# Side-chain changes in a minibinder against a Bdellovibrionales rhodanese domain

Target, a rhodanese domain-containing protein from unclassified Bdellovibrionales: MKKVVCFLILIKMLVIQAHASDLAIKTISAKDLYKNYLNNSSYQIIDNRPKEKFLAGHIKGAINLTYLSEGSPENVLNQKILTEINKKKKIIFYCTGYDRAYNASKIAITEWKIPQDRIIWFKGGMVEWIQAGYP

Starting binder, 66 residues: QPPVYFGKTPEEQRSKLSSIVERYRADPEKLRRRRDEVKDIVELFKELGVAPDVVEELKELLEKAQ

The site combined a target helix bearing M126, V127, E128, I130 and Q131 with two neighboring stretches, R49 to G57 and T96 to Y102. In the starting model, the binder's N-terminal loop lay against target G97 and Y98, its first helix ran past Q131, and its second helix reached from I130 to K53 and A56. All structures and outcomes here reflect a prediction model's view of the interface, and none was measured in a laboratory. Each round altered the running best, initially the starting binder, and was compared with it.

## Round 1: Y5H

Incorporating Y5H in the binder's N-terminal loop was predicted to reduce affinity sharply. Y5 had packed against target Y98, Y102, W121 and K123 while its backbone hydrogen-bonded to that of G97. The variant could not be placed reliably on the target. Histidine is smaller and more polar than tyrosine, and probably suited this largely aromatic patch less well.

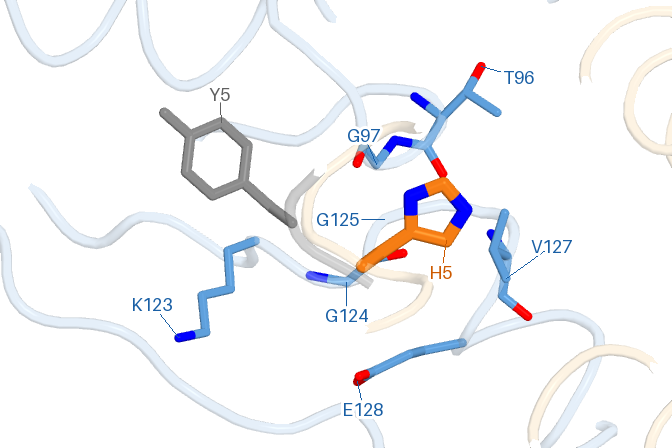
Close-up of Y5H with the old side chain in gray, the new one in orange and target residues, including G97, K123 and V127, in blue. Throughout, dashed lines are the polar contacts of just the one model drawn; the text counts only contacts that most of the models share.

## Round 2: Y5F and R23E

With Y5F in the loop and R23E in the first helix, modelled binding was severely compromised, and no dependable pose emerged. Phenylalanine kept the ring at position 5 but lacked its hydroxyl. R23 had donated hydrogen bonds to the backbone of target Q131 and A132, which glutamate cannot do, and had also touched G133. Either change, or both, could have been responsible.

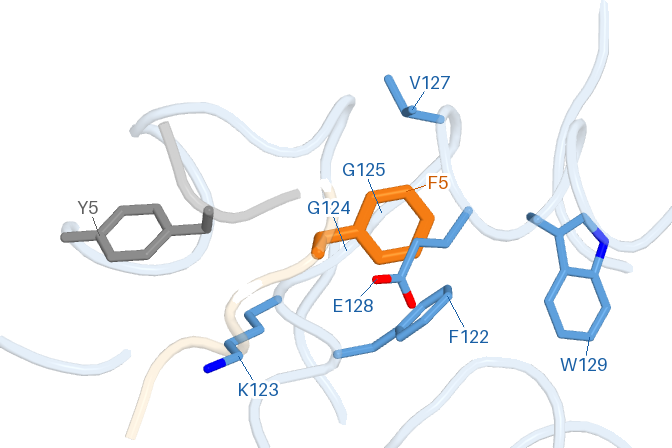
Close-up of Y5F near target K123, G124, V127 and E128.

## Round 3: Y24R and L44Y

The binder carrying Y24R in the first helix and L44Y in the second was predicted to bind far worse. Y24 had rested on target I130 and hydrogen-bonded to its backbone, whereas L44 only grazed T96, Y98 and V127. The variant's placement was uncertain. A charge beside nonpolar I130 or crowding by the larger ring at position 44 was plausible, but the two were not tested separately.

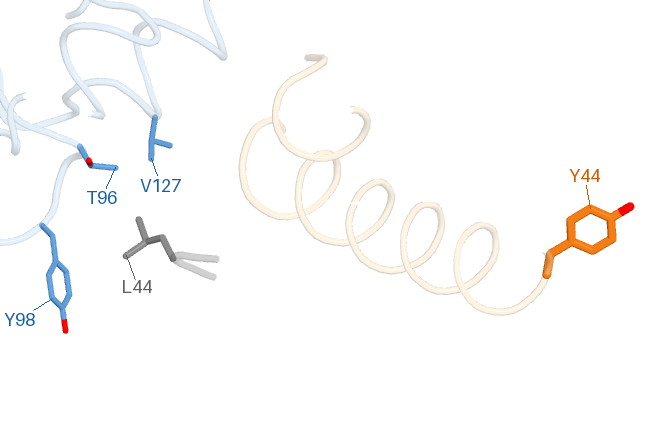
Close-up of L44Y near target T96, Y98 and V127.

## Round 4: D40P

The complex bearing D40P was likely much looser than with the running best. D40, in the binder's second helix, had lain against target K53, and the model found no convincing arrangement for the variant. Proline removed a negative charge near that lysine and, lacking a backbone amide hydrogen, may also have distorted the helix.

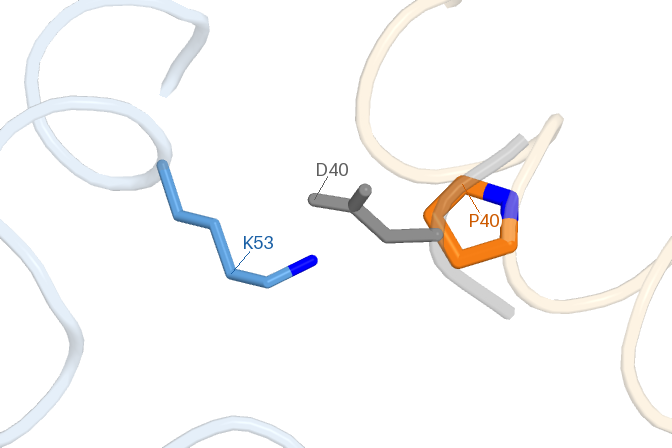
Close-up of D40P beside target K53.

## Round 5: I41G

The I41G variant was computed to bind much less strongly than the running best. I41 had extended from the second helix to make a hydrophobic contact with target I130. With glycine there, the binder had no well-defined position. Removing the side chain probably left a gap over the nonpolar surface and made the helix less stable.

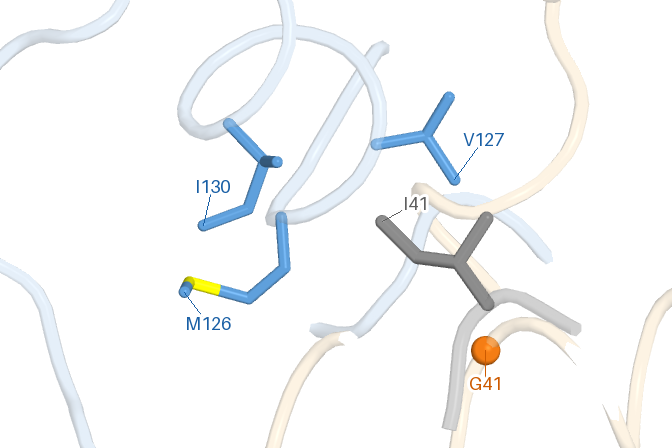
Close-up of I41G near target M126, V127 and I130.

## Round 6: K16H and R34M

Incorporating K16H in the first helix and R34M in the second lowered predicted affinity greatly. K16 had formed a salt bridge with target E128, and R34 had lain across I130 while hydrogen-bonding to the backbone of Y134. No reliable complex was obtained. Histidine is mostly uncharged and methionine lacks arginine's hydrogen-bond donors, but the loss could not be assigned to either.

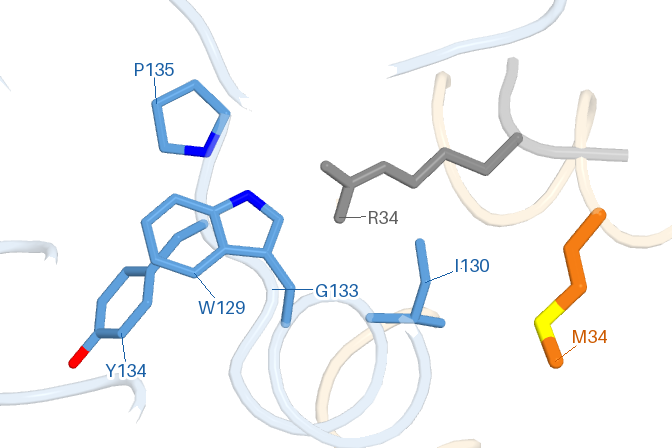
Close-up of R34M near target I130, G133, Y134 and P135.

## Round 7: K16N and E37A

When K16N and E37A were made together, computed binding was heavily impaired and the pose was left unresolved. Asparagine removed the charge that had paired with target E128. E37, in the second helix, had lain against target G57, M126 and I130, a surface that alanine is probably too short to cover. Their separate effects remained unknown.

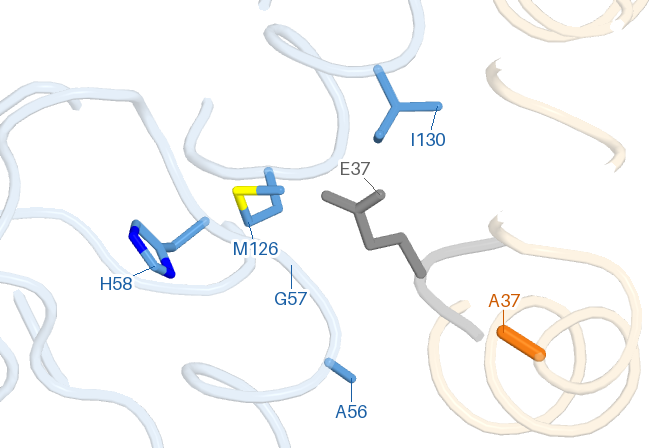
Close-up of E37A near target A56, G57, M126 and I130.

## Round 8: K16Y

With K16Y alone, the binder was expected to bind the target far worse. Tyrosine could not reproduce the lysine's salt bridge to target E128, and the model did not settle on a bound position. The lost charge and a poor fit of the bulky ring against the target helix were both possible causes, which this round could not distinguish.

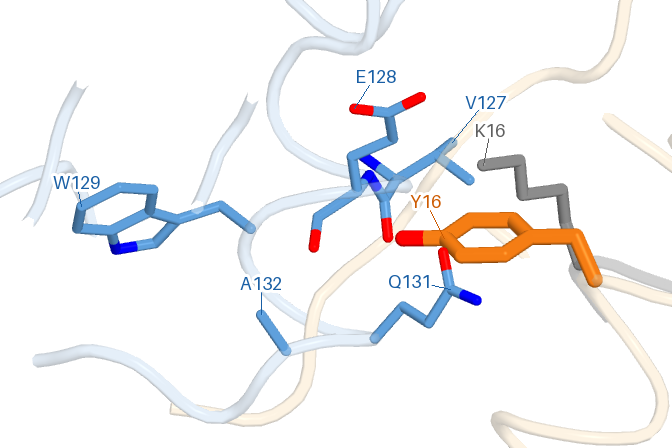
Close-up of K16Y near target V127, E128 and Q131.

## Round 9: E37H

The complex formed with the E37H binder was likely far looser than with the running best. No trustworthy pose replaced the one in which E37 met target G57, M126 and I130. A rigid imidazole ring may have been unable to follow this surface as the flexible glutamate had.

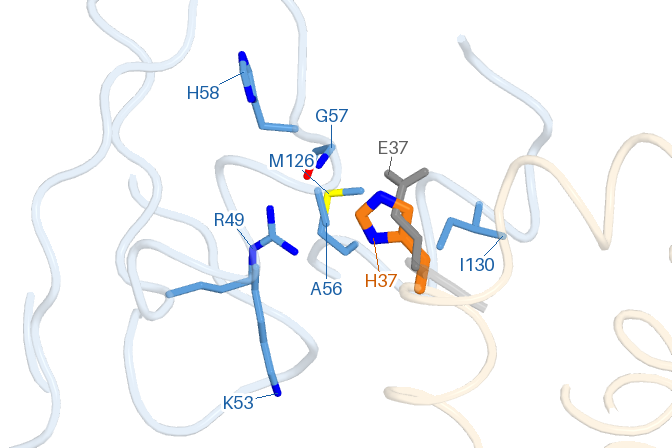
Close-up of E37H near target A56, G57, M126 and I130.

## Round 10: K16I

The K16I variant was predicted to bind more strongly and became the running best. The salt bridge with target E128 gave way to packing against Q131, and binder F45 gained contact with V127. In the loop, P2 lost contact with target D99, V4 with Y98, and Y5 lost its backbone hydrogen bond to G97. The salt bridge was therefore dispensable. A compact aliphatic group apparently fitted here, suggesting that tyrosine's difficulty had been its size or shape.

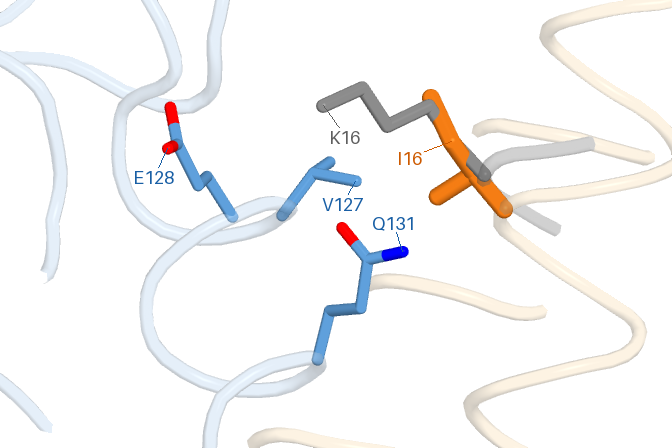
Close-up of K16I near target V127, E128 and Q131.

## Round 11: I41V

Incorporating I41V left predicted affinity essentially unaltered, and the change was not kept. In the running best, I41 touched both target V127 and I130, while the shorter valine reached only V127. Set beside the glycine result, this suggested that position 41 needed a nonpolar side chain but could spare one carbon.

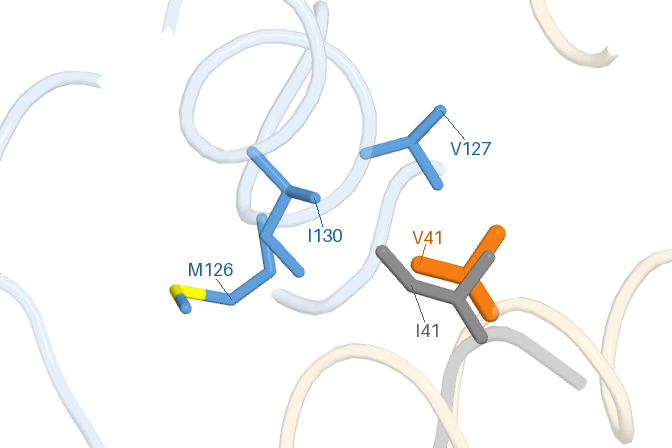
Close-up of I41V near target M126, V127 and I130.

## Round 12: D36P

When D36P was made, modelled binding was badly compromised. D36, in the second helix, had rested against target A56, and the variant lacked a credible pose. As at position 40, proline may have disturbed the helix that presented R34, E37 and I41, an effect reaching well beyond the contact it replaced.

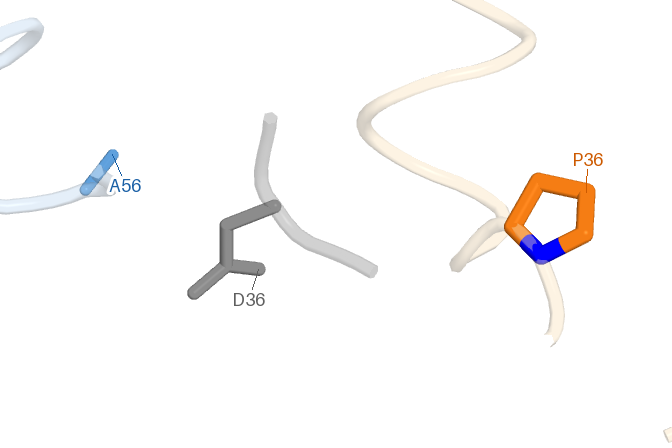
Close-up of D36P beside target A56.

## Round 13: D40E and L61A

The binder with D40E and L61A was predicted to bind better, and both changes were carried forward. By this stage D40 only brushed target R49 and K53. Glutamate, one methylene longer, formed a salt bridge with R49, packed against K53 and T96, and hydrogen-bonded to T96. Position 61, in the third helix, had no consistent target contact as leucine or alanine. The added reach toward the basic patch was the likelier explanation, although neither change was tested alone.

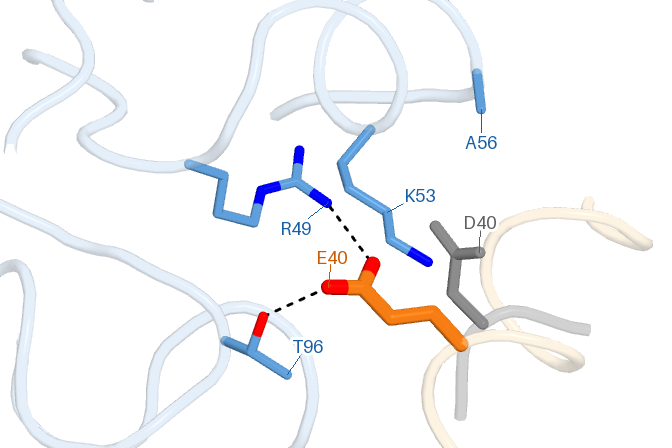
Close-up of D40E near target R49, K53, A56 and T96.

## Round 14: K30R

The complex bearing K30R was likely much looser than with the running best. K30, in the second helix, had hydrogen-bonded to the backbone of target G133. Arginine preserved both the bond and the positive charge, and added packing against the same glycine. These contacts did not explain the drop.

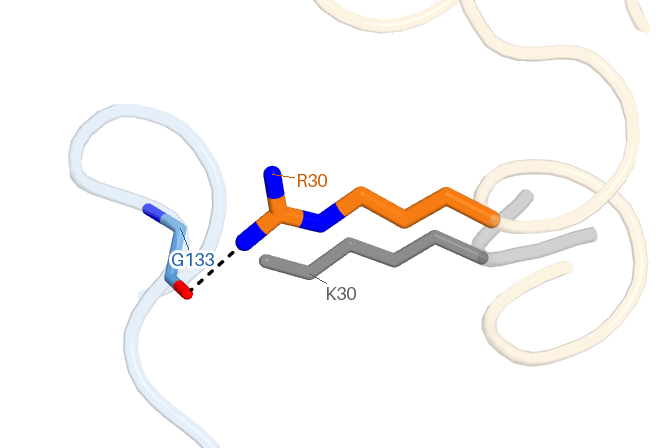
Close-up of K30R beside target G133.

## Round 15: R23K

The R23K variant was computed to bind more strongly and became the running best. R23 had hydrogen-bonded to the backbone of target Q131 and A132 and packed against A132 and G133, whereas lysine simply lay against Q131. Binder K30 also lost its hydrogen bond to G133. The slimmer side chain may have fitted the end of the target helix more easily, but the contacts offered no clear reason for the gain.

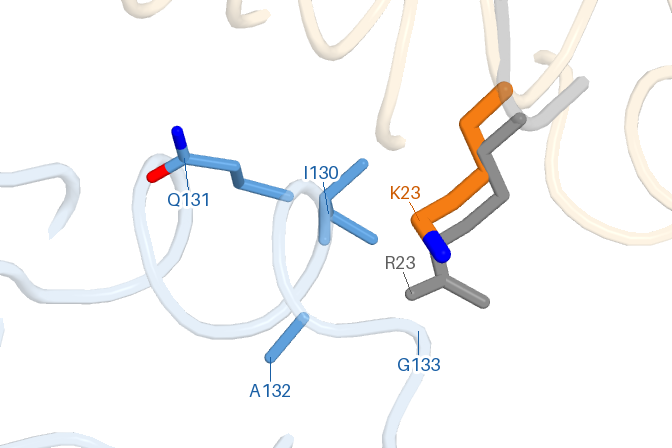
Close-up of R23K near target Q131, A132 and G133.

## Round 16: K8E

Incorporating K8E boosted predicted affinity, and the change was retained. K8, in the N-terminal loop, had made only marginal contact with target E128, while glutamate formed a salt bridge with target K123. Binder Y5 traded contact with V127 for K123, F6 left K123, P2 met Y98, and K23 reached G133. The charge reversal probably helped by tethering the loop to a lysine that the original residue would have tended to repel.

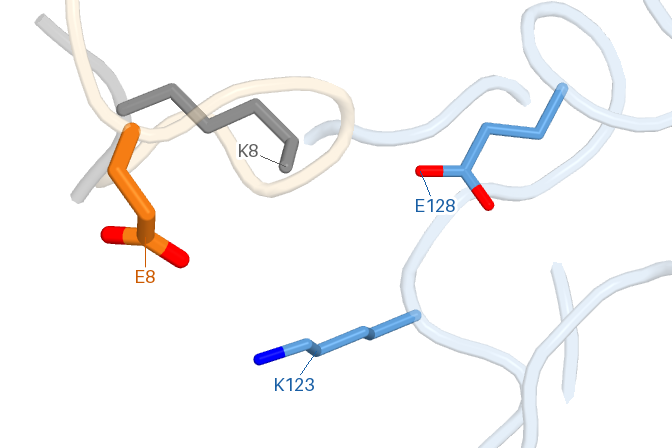
Close-up of K8E near target K123 and E128.

## Round 17: E37Q

With E37Q, modelled binding was about the same, so glutamate was kept. Glutamine maintained the packing on target M126 and I130 and exchanged the G57 contact for a hydrogen bond to the backbone of A56. Binder L44 and L48 gained contacts with T96 and Y98, respectively, while S19 left Q131, K23 left G133, and E40 lost a salt bridge to K53. Length and shape appeared to matter more than charge at position 37.

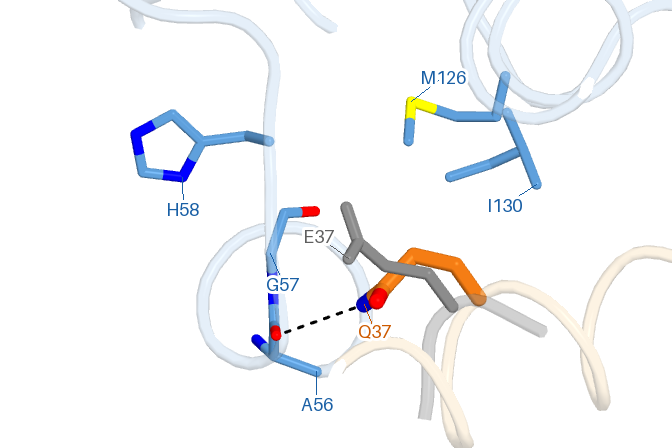
Close-up of E37Q near target A56, G57, M126 and I130.

## Round 18: E37G

With E37G, the binder was expected to bind far worse. Glycine kept none of the packing on target G57, M126 and I130, and the binder shifted. Its L44 met I130 and its E47 hydrogen-bonded to T96, but E40 lost the R49 salt bridge, and P2 and Y5 separated from Y98 and K123, respectively. The side chain at position 37 probably helped hold the second helix in place, and glycine may also have loosened the helix itself.

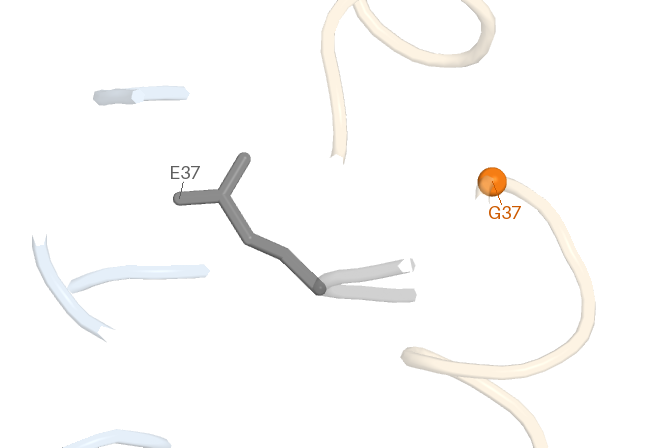
Close-up of the E37G change in the binder.

## Round 19: R34Q

The complex bearing R34Q was likely far looser than with the running best. Glutamine touched target A56 in place of arginine's packing on I130 and hydrogen bond to the Y134 backbone. Binder I20 gained contact with I130 and E37 paired with R49, but Y24 lost its hydrogen bond to I130, P2 left Y98, and K23 left G133. Arginine's combination of length and hydrogen-bond donors probably anchored this edge of the interface.

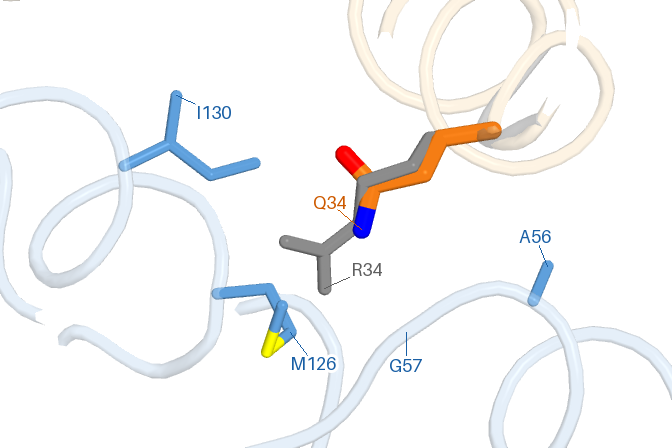
Close-up of R34Q near target A56, G57, M126 and I130.

## The resulting design

The best design overall came from round 16 and carried K8E, K16I, R23K, D40E and L61A. It was predicted to bind far better than the starting binder, and its interface was modelled with confidence.

Final binder: QPPVYFGETPEEQRSILSSIVEKYRADPEKLRRRRDEVKEIVELFKELGVAPDVVEELKEALEKAQ

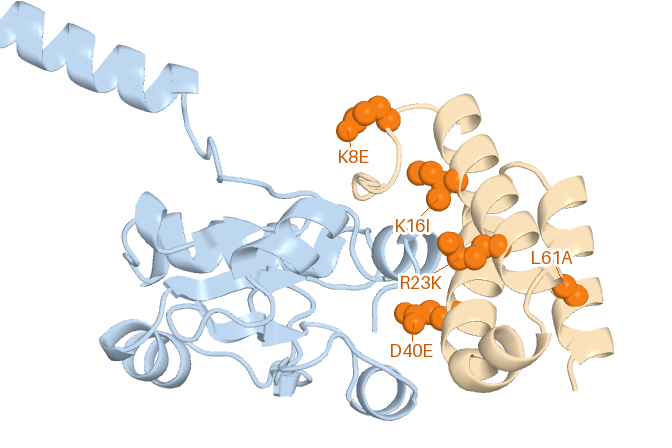
The whole final complex, with the target in pale blue, the binder in pale orange and side chains that differ from the start as orange spheres.

## What the target wants from a binder

The predictions favored covering target M126, V127 and I130 from the binder's second helix. This called for arginine at position 34, reaching the Y134 backbone, glutamate or glutamine at 37, and isoleucine or valine at 41. Binder Y24 also lay on I130, although it was never changed alone. Along target Q131, isoleucine at 16 and lysine at 23 were preferred.

At the margins, the predictions favored glutamates facing the target's basic residues: E8 toward K123, and E40, introduced together with L61A, toward R49 and K53. In the loop, tyrosine was preferred to histidine at position 5, where it lay against target Y98, W121 and K123.

The predictions argued against proline at 36 or 40, glycine at 37 or 41, histidine at 37, tyrosine at 16, glutamine at 34 and arginine at 30. Extra contacts were not a dependable guide, since K30R added packing and lowered predicted affinity, while R23K gave up hydrogen bonds and raised it.